The target is a bacterial DUF1653 domain-containing protein.

Target sequence: MTTPKPKNQELKTPGRYRHYKGSDYDVYEVATHSEDESSLVVYRPCYGEKALWVRPLSMFEEEVLVEGKSVPRFAYIGEIPNDEKMI

Starting nanobody, numbered sequentially along the chain: QWQLVESGGGLVQAGGSLRLSCTASGFTGNIVSSGWYRQTAGNEREWVAFINARGRTEYADSVKGRFTISRDNAKNTVYLQMNSLKPEDTAVYYCATLVLEGYQVTLYWGQGTPVTVSS

Backbone model:
């Protein structure tokens, strides 16, 4: 029914990530949904109103096709600067 | 429904210590992380420390080695132990808690507890 997926055991949190279209996001934690035990990434854009969002871990970690190449939707680019940590 | 109540602030001499407490009450959700911020008049709130659900801690450079954040899950309480206090630590201290409830994530704030460090 579901395709096997690679084990994903090293999403770095907290950390700054770059979306494949160029915008940056700060990831704070991978939390567990209390009712279904699914993993949710807690993050916010580094731009705009910087609202907090959640996204399923699998969708955060997925790869996308860009000009025929498979690239990560979100790629780790470094630590969140200490004076910009919000949580 | 969530309420955060800070306590433990007050007046202390430079070099002294205080322990701040932040107790959460309300309906359920998963606490993702908790933290402390501080604010002086005319300035934005400054992040001080956080602790996540797995117990990992981080601190602002200005307080490293002097402040310790900890949590007592049985009491739904987060603490900030403040040692070696300096007049520069004078501020109103706010606790904040990031809560996941269903698929909504919300940052809740306490009302603040003032700390004054005299020389």

All structures and binding outcomes described here are computed, and none has been measured.

The first design changes the binder's glutamate 58 to serine and glycine 102 to serine. Glu58, in CDR2, lies against target Pro14 and forms a salt bridge with target Lys85, while Gly102, in CDR3, grazes target His33 and Leu40. Predicted affinity is lower, so the starting nanobody remains the parent sequence. No reliable pose emerges. Losing the charge pair is a plausible cause, as is losing glycine's flexibility.

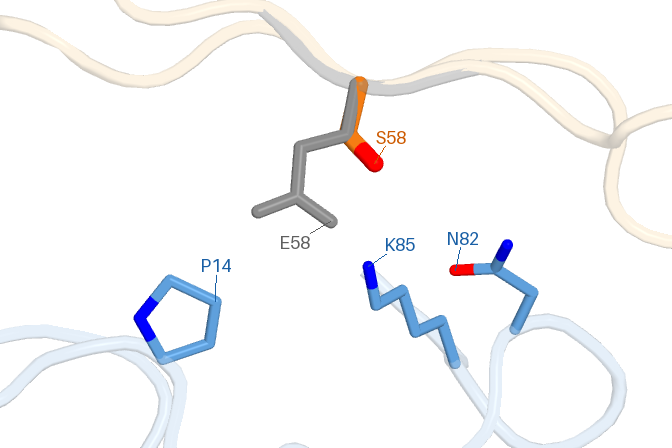
Glutamate 58 to serine, overlaid on the parent's pose, with the old side chain gray, the new one orange and target Pro14, Asn82 and Lys85 blue. Only one of the repeated predictions is pictured each time, with dashes for its possible hydrogen bonds; the text goes by what most predictions agree on, which may be fewer bonds.

The next design changes phenylalanine 50 to tryptophan in CDR2, with leucine 98 to isoleucine and glutamate 101 to aspartate in CDR3. Phe50 touches target Pro14, Leu98 touches target Ile87, and Glu101 has no steady partner. The modelled interaction gets stronger, and all three substitutions enter the parent sequence. Trp50 spans target Pro14, Tyr28, Lys85 and Met86, and Ile98 meets target Tyr28, Leu52 and Met86. Asp101 stays free. Broader nonpolar packing probably outweighs a lost hydrogen bond from binder Asn30, though no single substitution can be credited.

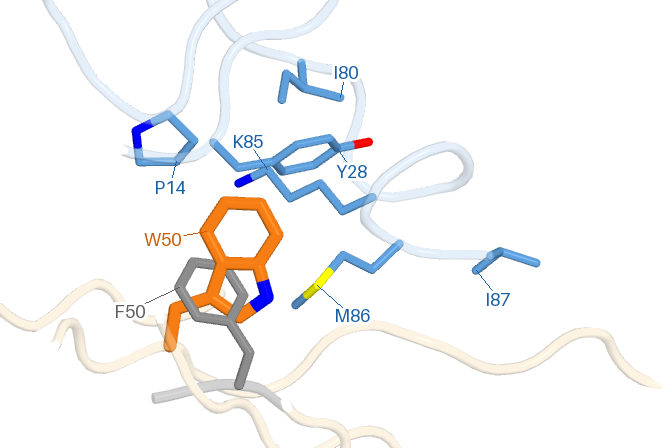
Phenylalanine 50 to tryptophan, near target Pro14, Tyr28, Lys85 and Met86.

Tryptophan 50 to proline then replaces the ring that covers target Pro14, Tyr28, Lys85 and Met86. The substitution is predicted to be tolerated, with about the same affinity, and the parent sequence keeps Trp50. Pro50 touches target Ile87, while binder Ser33 and Trp47 gain hydrogen bonds to the backbone of the target's C-terminal tail. These may compensate, suggesting that a large ring is not essential here.

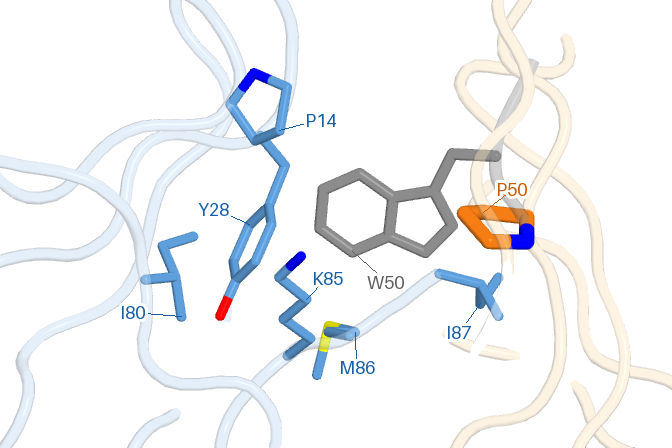
Tryptophan 50 to proline, among target Pro14, Tyr28, Met86 and Ile87.

Another design combines asparagine 52 to lysine, tyrosine 103 to phenylalanine and threonine 106 to phenylalanine. Asn52, in CDR2, hydrogen-bonds to target Glu29. In CDR3, Tyr103 rests on target His33, Leu40 and Val54, and Thr106 brushes target Leu52. The set is predicted to weaken binding greatly and is dropped. Without a dependable pose the cause is unclear, although lysine may be too long to reproduce asparagine's hydrogen bond.

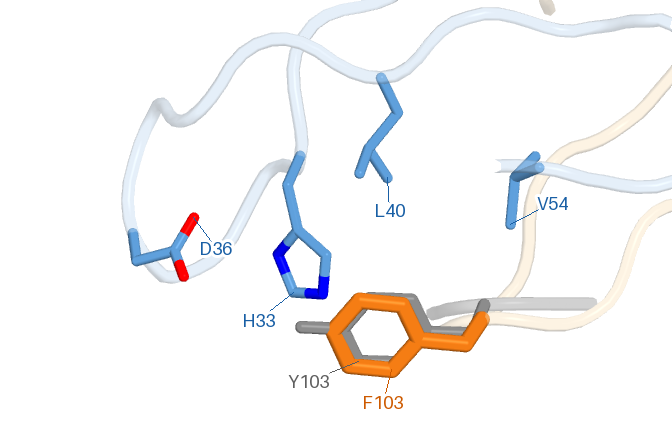
Tyrosine 103 to phenylalanine, beside target His33, Asp36, Leu40 and Val54.

Serine 33 to isoleucine, in CDR1, is paired with threonine 106 to asparagine. Ser33 has no lasting target contact, and Thr106 only skims target Leu52. Predicted affinity is higher, and both substitutions join the parent sequence. Ile33 lightly touches target Pro14, Tyr28 and Ile87, Asn106 still skims target Leu52, and binder Arg45 now meets target Met86. Isoleucine may fill some nonpolar space, but such faint contacts do not fully explain the gain.

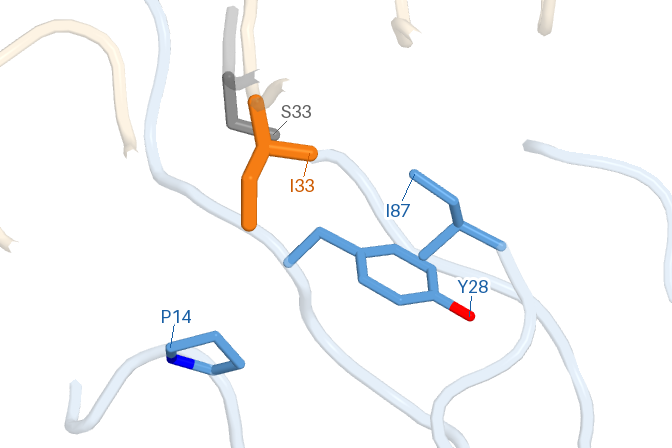
Serine 33 to isoleucine, with target Pro14, Tyr28 and Ile87.

The following design carries asparagine 30 to threonine, asparagine 52 to lysine and arginine 54 to tyrosine. Asn30, in CDR1, grazes target Thr32 and Ser34, and Asn52 bonds to target Glu29. Arg54, in CDR2, forms salt bridges with target Glu10 and Glu29 and a hydrogen bond to the target's Val30 backbone. The modelled interaction gets weaker, and the parent sequence stands. Thr30 has no steady contact, Lys52 bonds to the backbone of target Tyr28, and Tyr54 just reaches target Thr32. The likely cost is the lost polar network around target Glu29, which the lysine does not restore despite its charge.

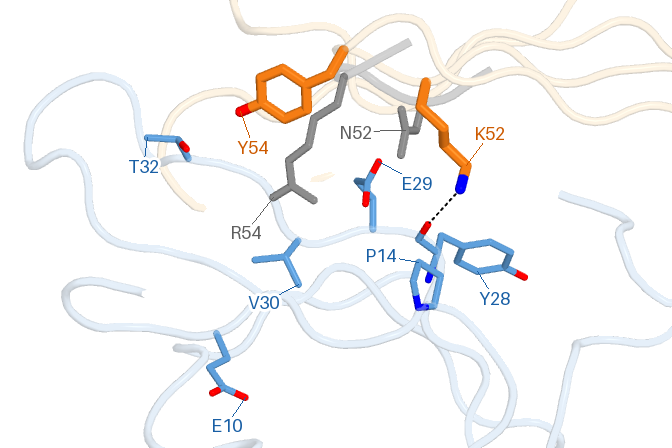
Arginine 54 to tyrosine and asparagine 52 to lysine, near target Glu10, Tyr28, Glu29 and Thr32.

Asparagine 30 to glutamate comes with tryptophan 50 to phenylalanine and tyrosine 103 to glycine. Asn30 lies at the edge of target Thr32 and Ser34, Trp50 in this parent covers target Pro14, Tyr28, Ile80, Lys85 and Ile87, and Tyr103 covers target His33, Leu40 and Val54. The combination is predicted to diminish binding and is not kept. Glu30 stays peripheral, Phe50 misses target Pro14 and Ile80, and Gly103 offers only a backbone hydrogen bond to target His33. Reduced packing in both loops is the probable explanation.

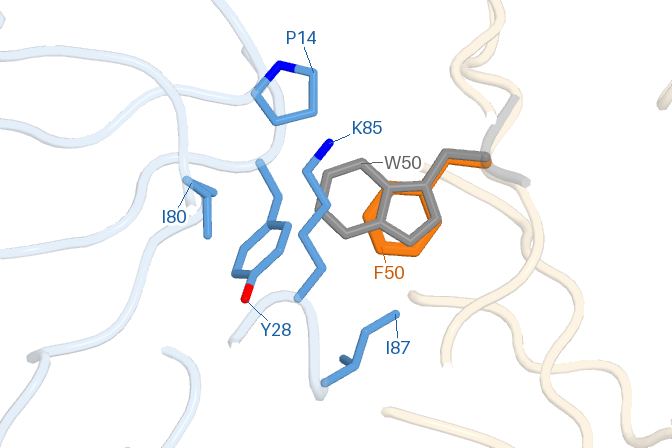
Tryptophan 50 to phenylalanine, among target Pro14, Tyr28, Ile80, Lys85 and Ile87.

In the next design, tryptophan 50 to valine accompanies leucine 100 to asparagine. Trp50 lies against target Pro14, Tyr28 and the tail, and Leu100, in CDR3, against target Leu40. Predicted affinity is far lower, so neither is retained, and the binder cannot be placed with confidence. Since proline is tolerated at position 50, suspicion falls on putting a polar amide against a leucine, although the two effects are not separated.

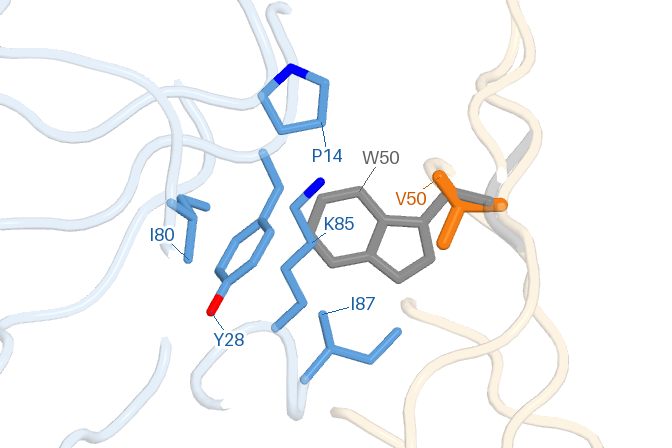
Tryptophan 50 to valine, overlaid on the parent's pose, with target Pro14, Tyr28, Ile80, Lys85 and Ile87.

Valine 105 to tyrosine and leucine 107 to glutamate both alter CDR3. Val105 sits on target Leu52, Trp53 and Val54, and Leu107 on target Ile87. The pair is predicted to be severely damaging and is discarded. Tyr105 retains only target Leu52, while Glu107 touches target Leu52 and Ile87 and forms a salt bridge with target Arg44. Tyrosine may be too bulky for the valine's place against the strand, and the new charge pair evidently does not offset the loss.

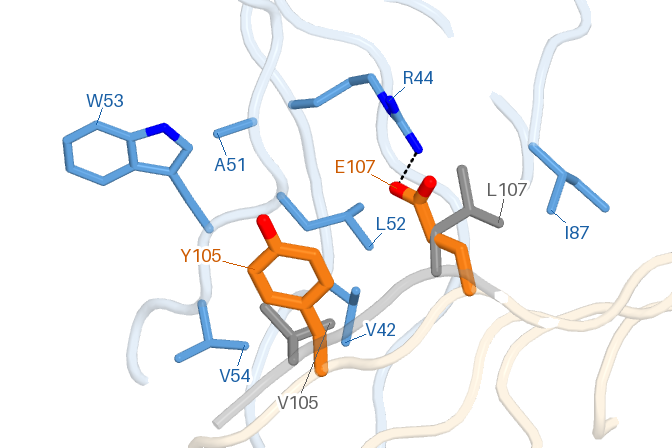
Valine 105 to tyrosine and leucine 107 to glutamate, with target Arg44, Leu52, Trp53, Val54 and Ile87.

A further design changes valine 32 to lysine and alanine 96 to valine. Val32, in CDR1, contacts target Glu29 and Val42, while Ala96, at the base of CDR3, has no stable partner. The modelled interaction gets much weaker, leaving the parent sequence unchanged. No trustworthy pose shows why. Lysine may bury its charge against target Val42, or the added bulk at position 96 may crowd the loop.

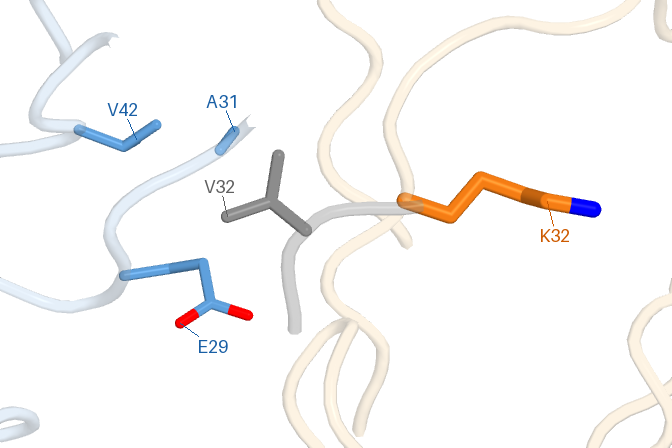
Valine 32 to lysine, near target Glu29, Ala31 and Val42.

Glycine 102 to aspartate and tyrosine 103 to leucine change neighbors in CDR3. Gly102 brushes target His33 and Leu40, and Tyr103 rests on those residues and on target Val54. Predicted affinity is essentially unchanged, and the parent sequence is kept. Leu103 preserves the packing against target His33 and Leu40. Asp102 hydrogen-bonds to target His33 but approaches the like charge of target Glu35, so gains and costs may cancel.

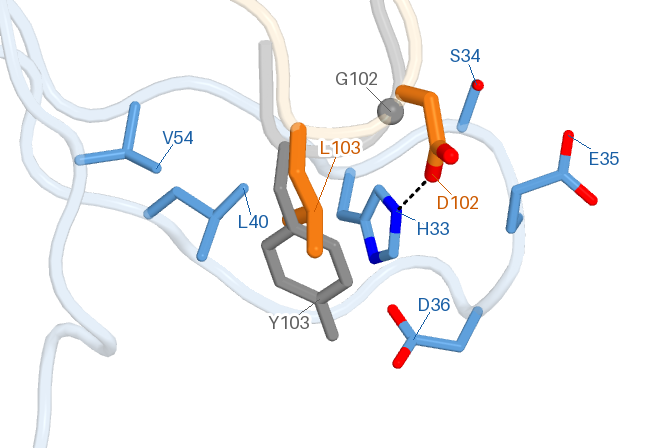
Tyrosine 103 to leucine and glycine 102 to aspartate, beside target His33, Glu35, Leu40 and Val54.

Next come isoleucine 33 to arginine and tryptophan 50 to phenylalanine. Ile33 grazes target Pro14, Tyr28 and Ile87, which Trp50 covers along with target Ile80 and Lys85. This design is predicted to weaken binding and is set aside. Arg33 bonds to the backbone of target Tyr28 and Met86 and pairs with target Glu29, but binder Arg54 loses its own bridge to that glutamate. Phe50 keeps only target Pro14, and binder Ile98 leaves target Tyr28. The new contacts seem to come at the expense of existing ones.

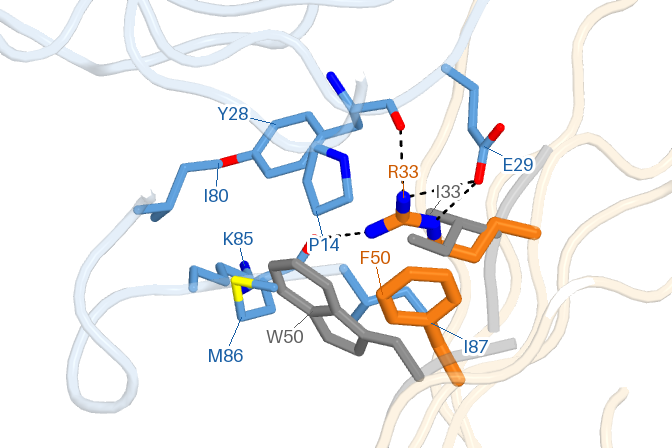
Tryptophan 50 to phenylalanine and isoleucine 33 to arginine, with target Pro14, Tyr28, Glu29 and Met86.

Arginine 54 to leucine is combined with leucine 100 to phenylalanine and tyrosine 103 to phenylalanine. Arg54 pairs with target Glu10 and Glu29, Leu100 touches target Leu40, and Tyr103 lies on target His33, Leu40 and Val54. Predicted affinity is sharply lower, and none is carried forward. Leu54 hardly reaches target Glu29. Phe100 spreads over target Ala31, Thr32, His33, Leu40 and Val54, while Phe103 loses steady contact. The larger residue at 100 may displace the ring at 103, compounding the loss of the salt bridges.

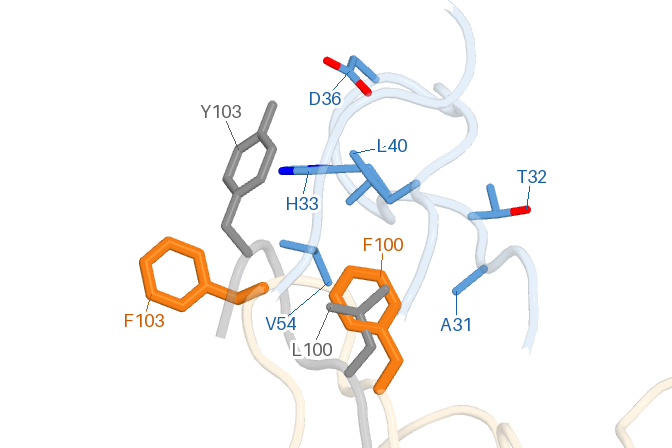
Leucine 100 to phenylalanine and tyrosine 103 to phenylalanine, near target Ala31, His33, Leu40 and Val54.

Another design changes arginine 54 to lysine and valine 105 to leucine. Arg54 engages target Glu10, Glu29 and Val30, and Val105 sits on target Leu52, Trp53 and Val54. The modelled interaction gets weaker, so the parent sequence stays. Lys54 keeps the bridge to target Glu29 but not arginine's other bonds. Leu105 adds target Val42, while binder Leu100 loses target Leu40. Lysine's more limited hydrogen bonding or a shift of CDR3 could be responsible.

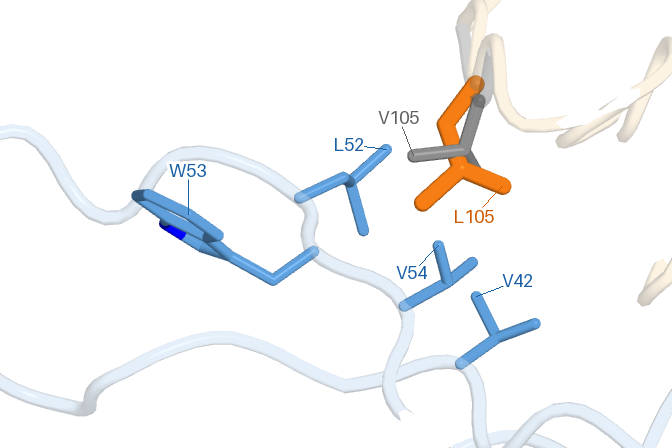
Valine 105 to leucine, with target Val42, Leu52, Trp53 and Val54.

Leucine 107 to proline, made alone, replaces a CDR3 side chain that touches target Ile87. It is predicted to boost binding and becomes part of the parent sequence. Pro107 contacts target Leu52 as well as Ile87. Binder Asn30 regains its hydrogen bond to the target's Thr32 backbone, binder Leu100 reaches target Ala31, and binder Trp109 meets target Ile87, although framework contacts with target Met86 are lost. Proline restricts the backbone and may hold CDR3 in a shape that fits both the strands and the tail.

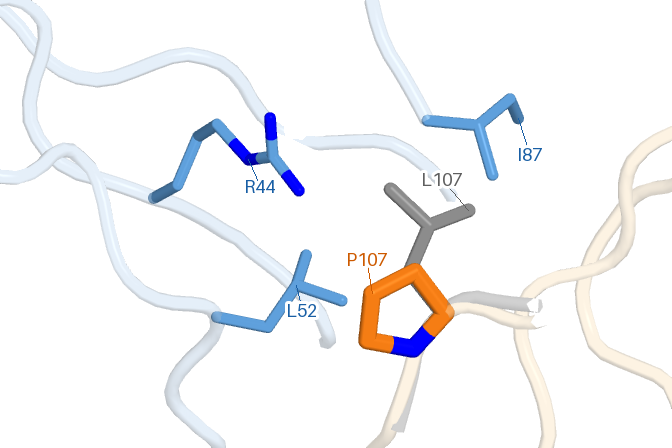
Leucine 107 to proline, beside target Arg44, Leu52 and Ile87.

Valine 32 to isoleucine is then joined by tryptophan 50 to phenylalanine and arginine 54 to lysine. Val32 touches target Glu29 and Val42, Trp50 covers target Tyr28, Ile80, Lys85 and Ile87, and Arg54 pairs with target Glu29. The set is predicted to diminish binding and is not adopted. Ile32 keeps valine's contacts, but Phe50 loses target Tyr28 and Ile80, and Lys54 forms no salt bridge. Binder Asn30 and Leu100 also lose their partners, suggesting that these conservative substitutions together loosen the wider fit.

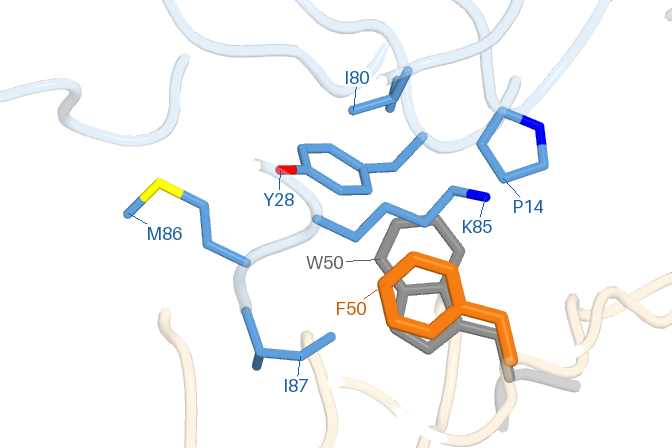
Tryptophan 50 to phenylalanine, near target Tyr28, Ile80, Lys85 and Ile87.

Asparagine 30 to lysine is paired with leucine 100 to aspartate. Asn30 bonds to the backbone of target Thr32, and Leu100 rests on target Ala31 and Leu40. The design is predicted to be highly damaging to binding and is rejected. It yields no reliable pose, but burying a carboxylate against nonpolar side chains is a likely penalty, and the lysine may contribute.

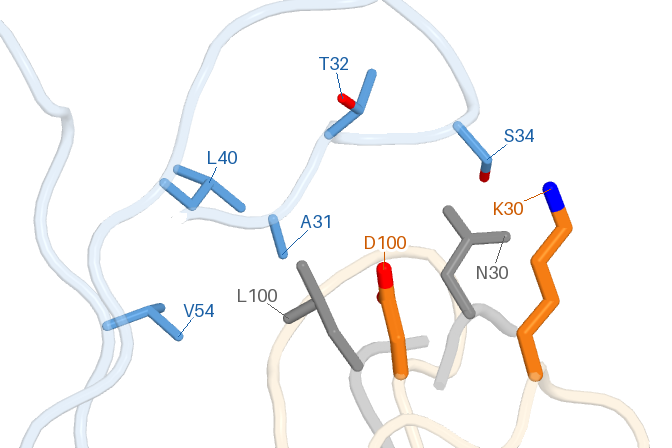
Leucine 100 to aspartate and asparagine 30 to lysine, with target Ala31, Thr32, Ser34 and Leu40.

The best design overall carries Ile33, Trp50, Ile98, Asp101, Asn106 and Pro107. Its predicted affinity is far higher than the starting nanobody's, and its interface is modelled with confidence.

Its sequence: QWQLVESGGGLVQAGGSLRLSCTASGFTGNIVISGWYRQTAGNEREWVAWINARGRTEYADSVKGRFTISRDNAKNTVYLQMNSLKPEDTAVYYCATIVLDGYQVNPYWGQGTPVTVSS

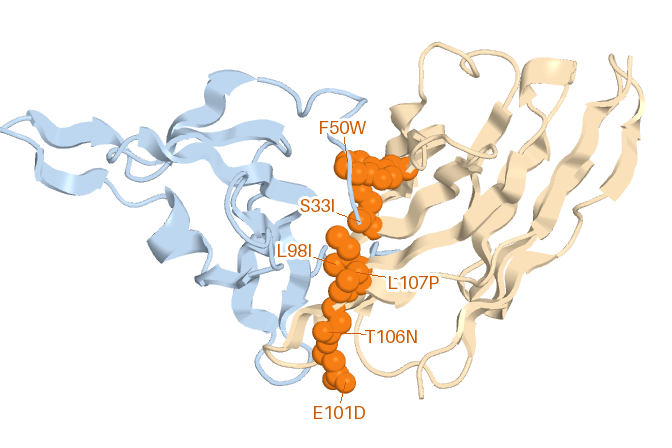
The whole final complex, with the target pale blue, the binder pale orange and side chains that differ from the start as orange spheres.

The predictions favor a binder that lays compact nonpolar side chains on the target's strands and surrounds its tail. In CDR3, that means Ile98 against target Tyr28, Leu52 and Ile87, Leu100 against target Ala31 and Leu40, and Val105 against target Leu52, Trp53 and Val54. Binder Pro107 is the only substitution shown to raise predicted affinity on its own. Position 103 appears to need packing against target His33 and Leu40, from tyrosine or, alongside Asp102, leucine. The binder's aromatic Tyr37, Trp47, Trp50 and Trp109 hold the tail. Position 50 also tolerates proline, whereas every return to phenylalanine, always with other substitutions, lowers predicted affinity.

Among polar contacts, the models favor binder Asn52 and Arg54 at target Glu29, with binder Val32 packed alongside, binder Glu58 at target Lys85, and binder Asn30 at the target's Thr32 backbone. They argue against polar or aromatic residues at binder position 100, larger residues at 105, long positive side chains at 32, 33 or 52, and replacing Arg54, even with lysine. Each of these cautions rests on combined substitutions, so the contribution of any one remains an inference.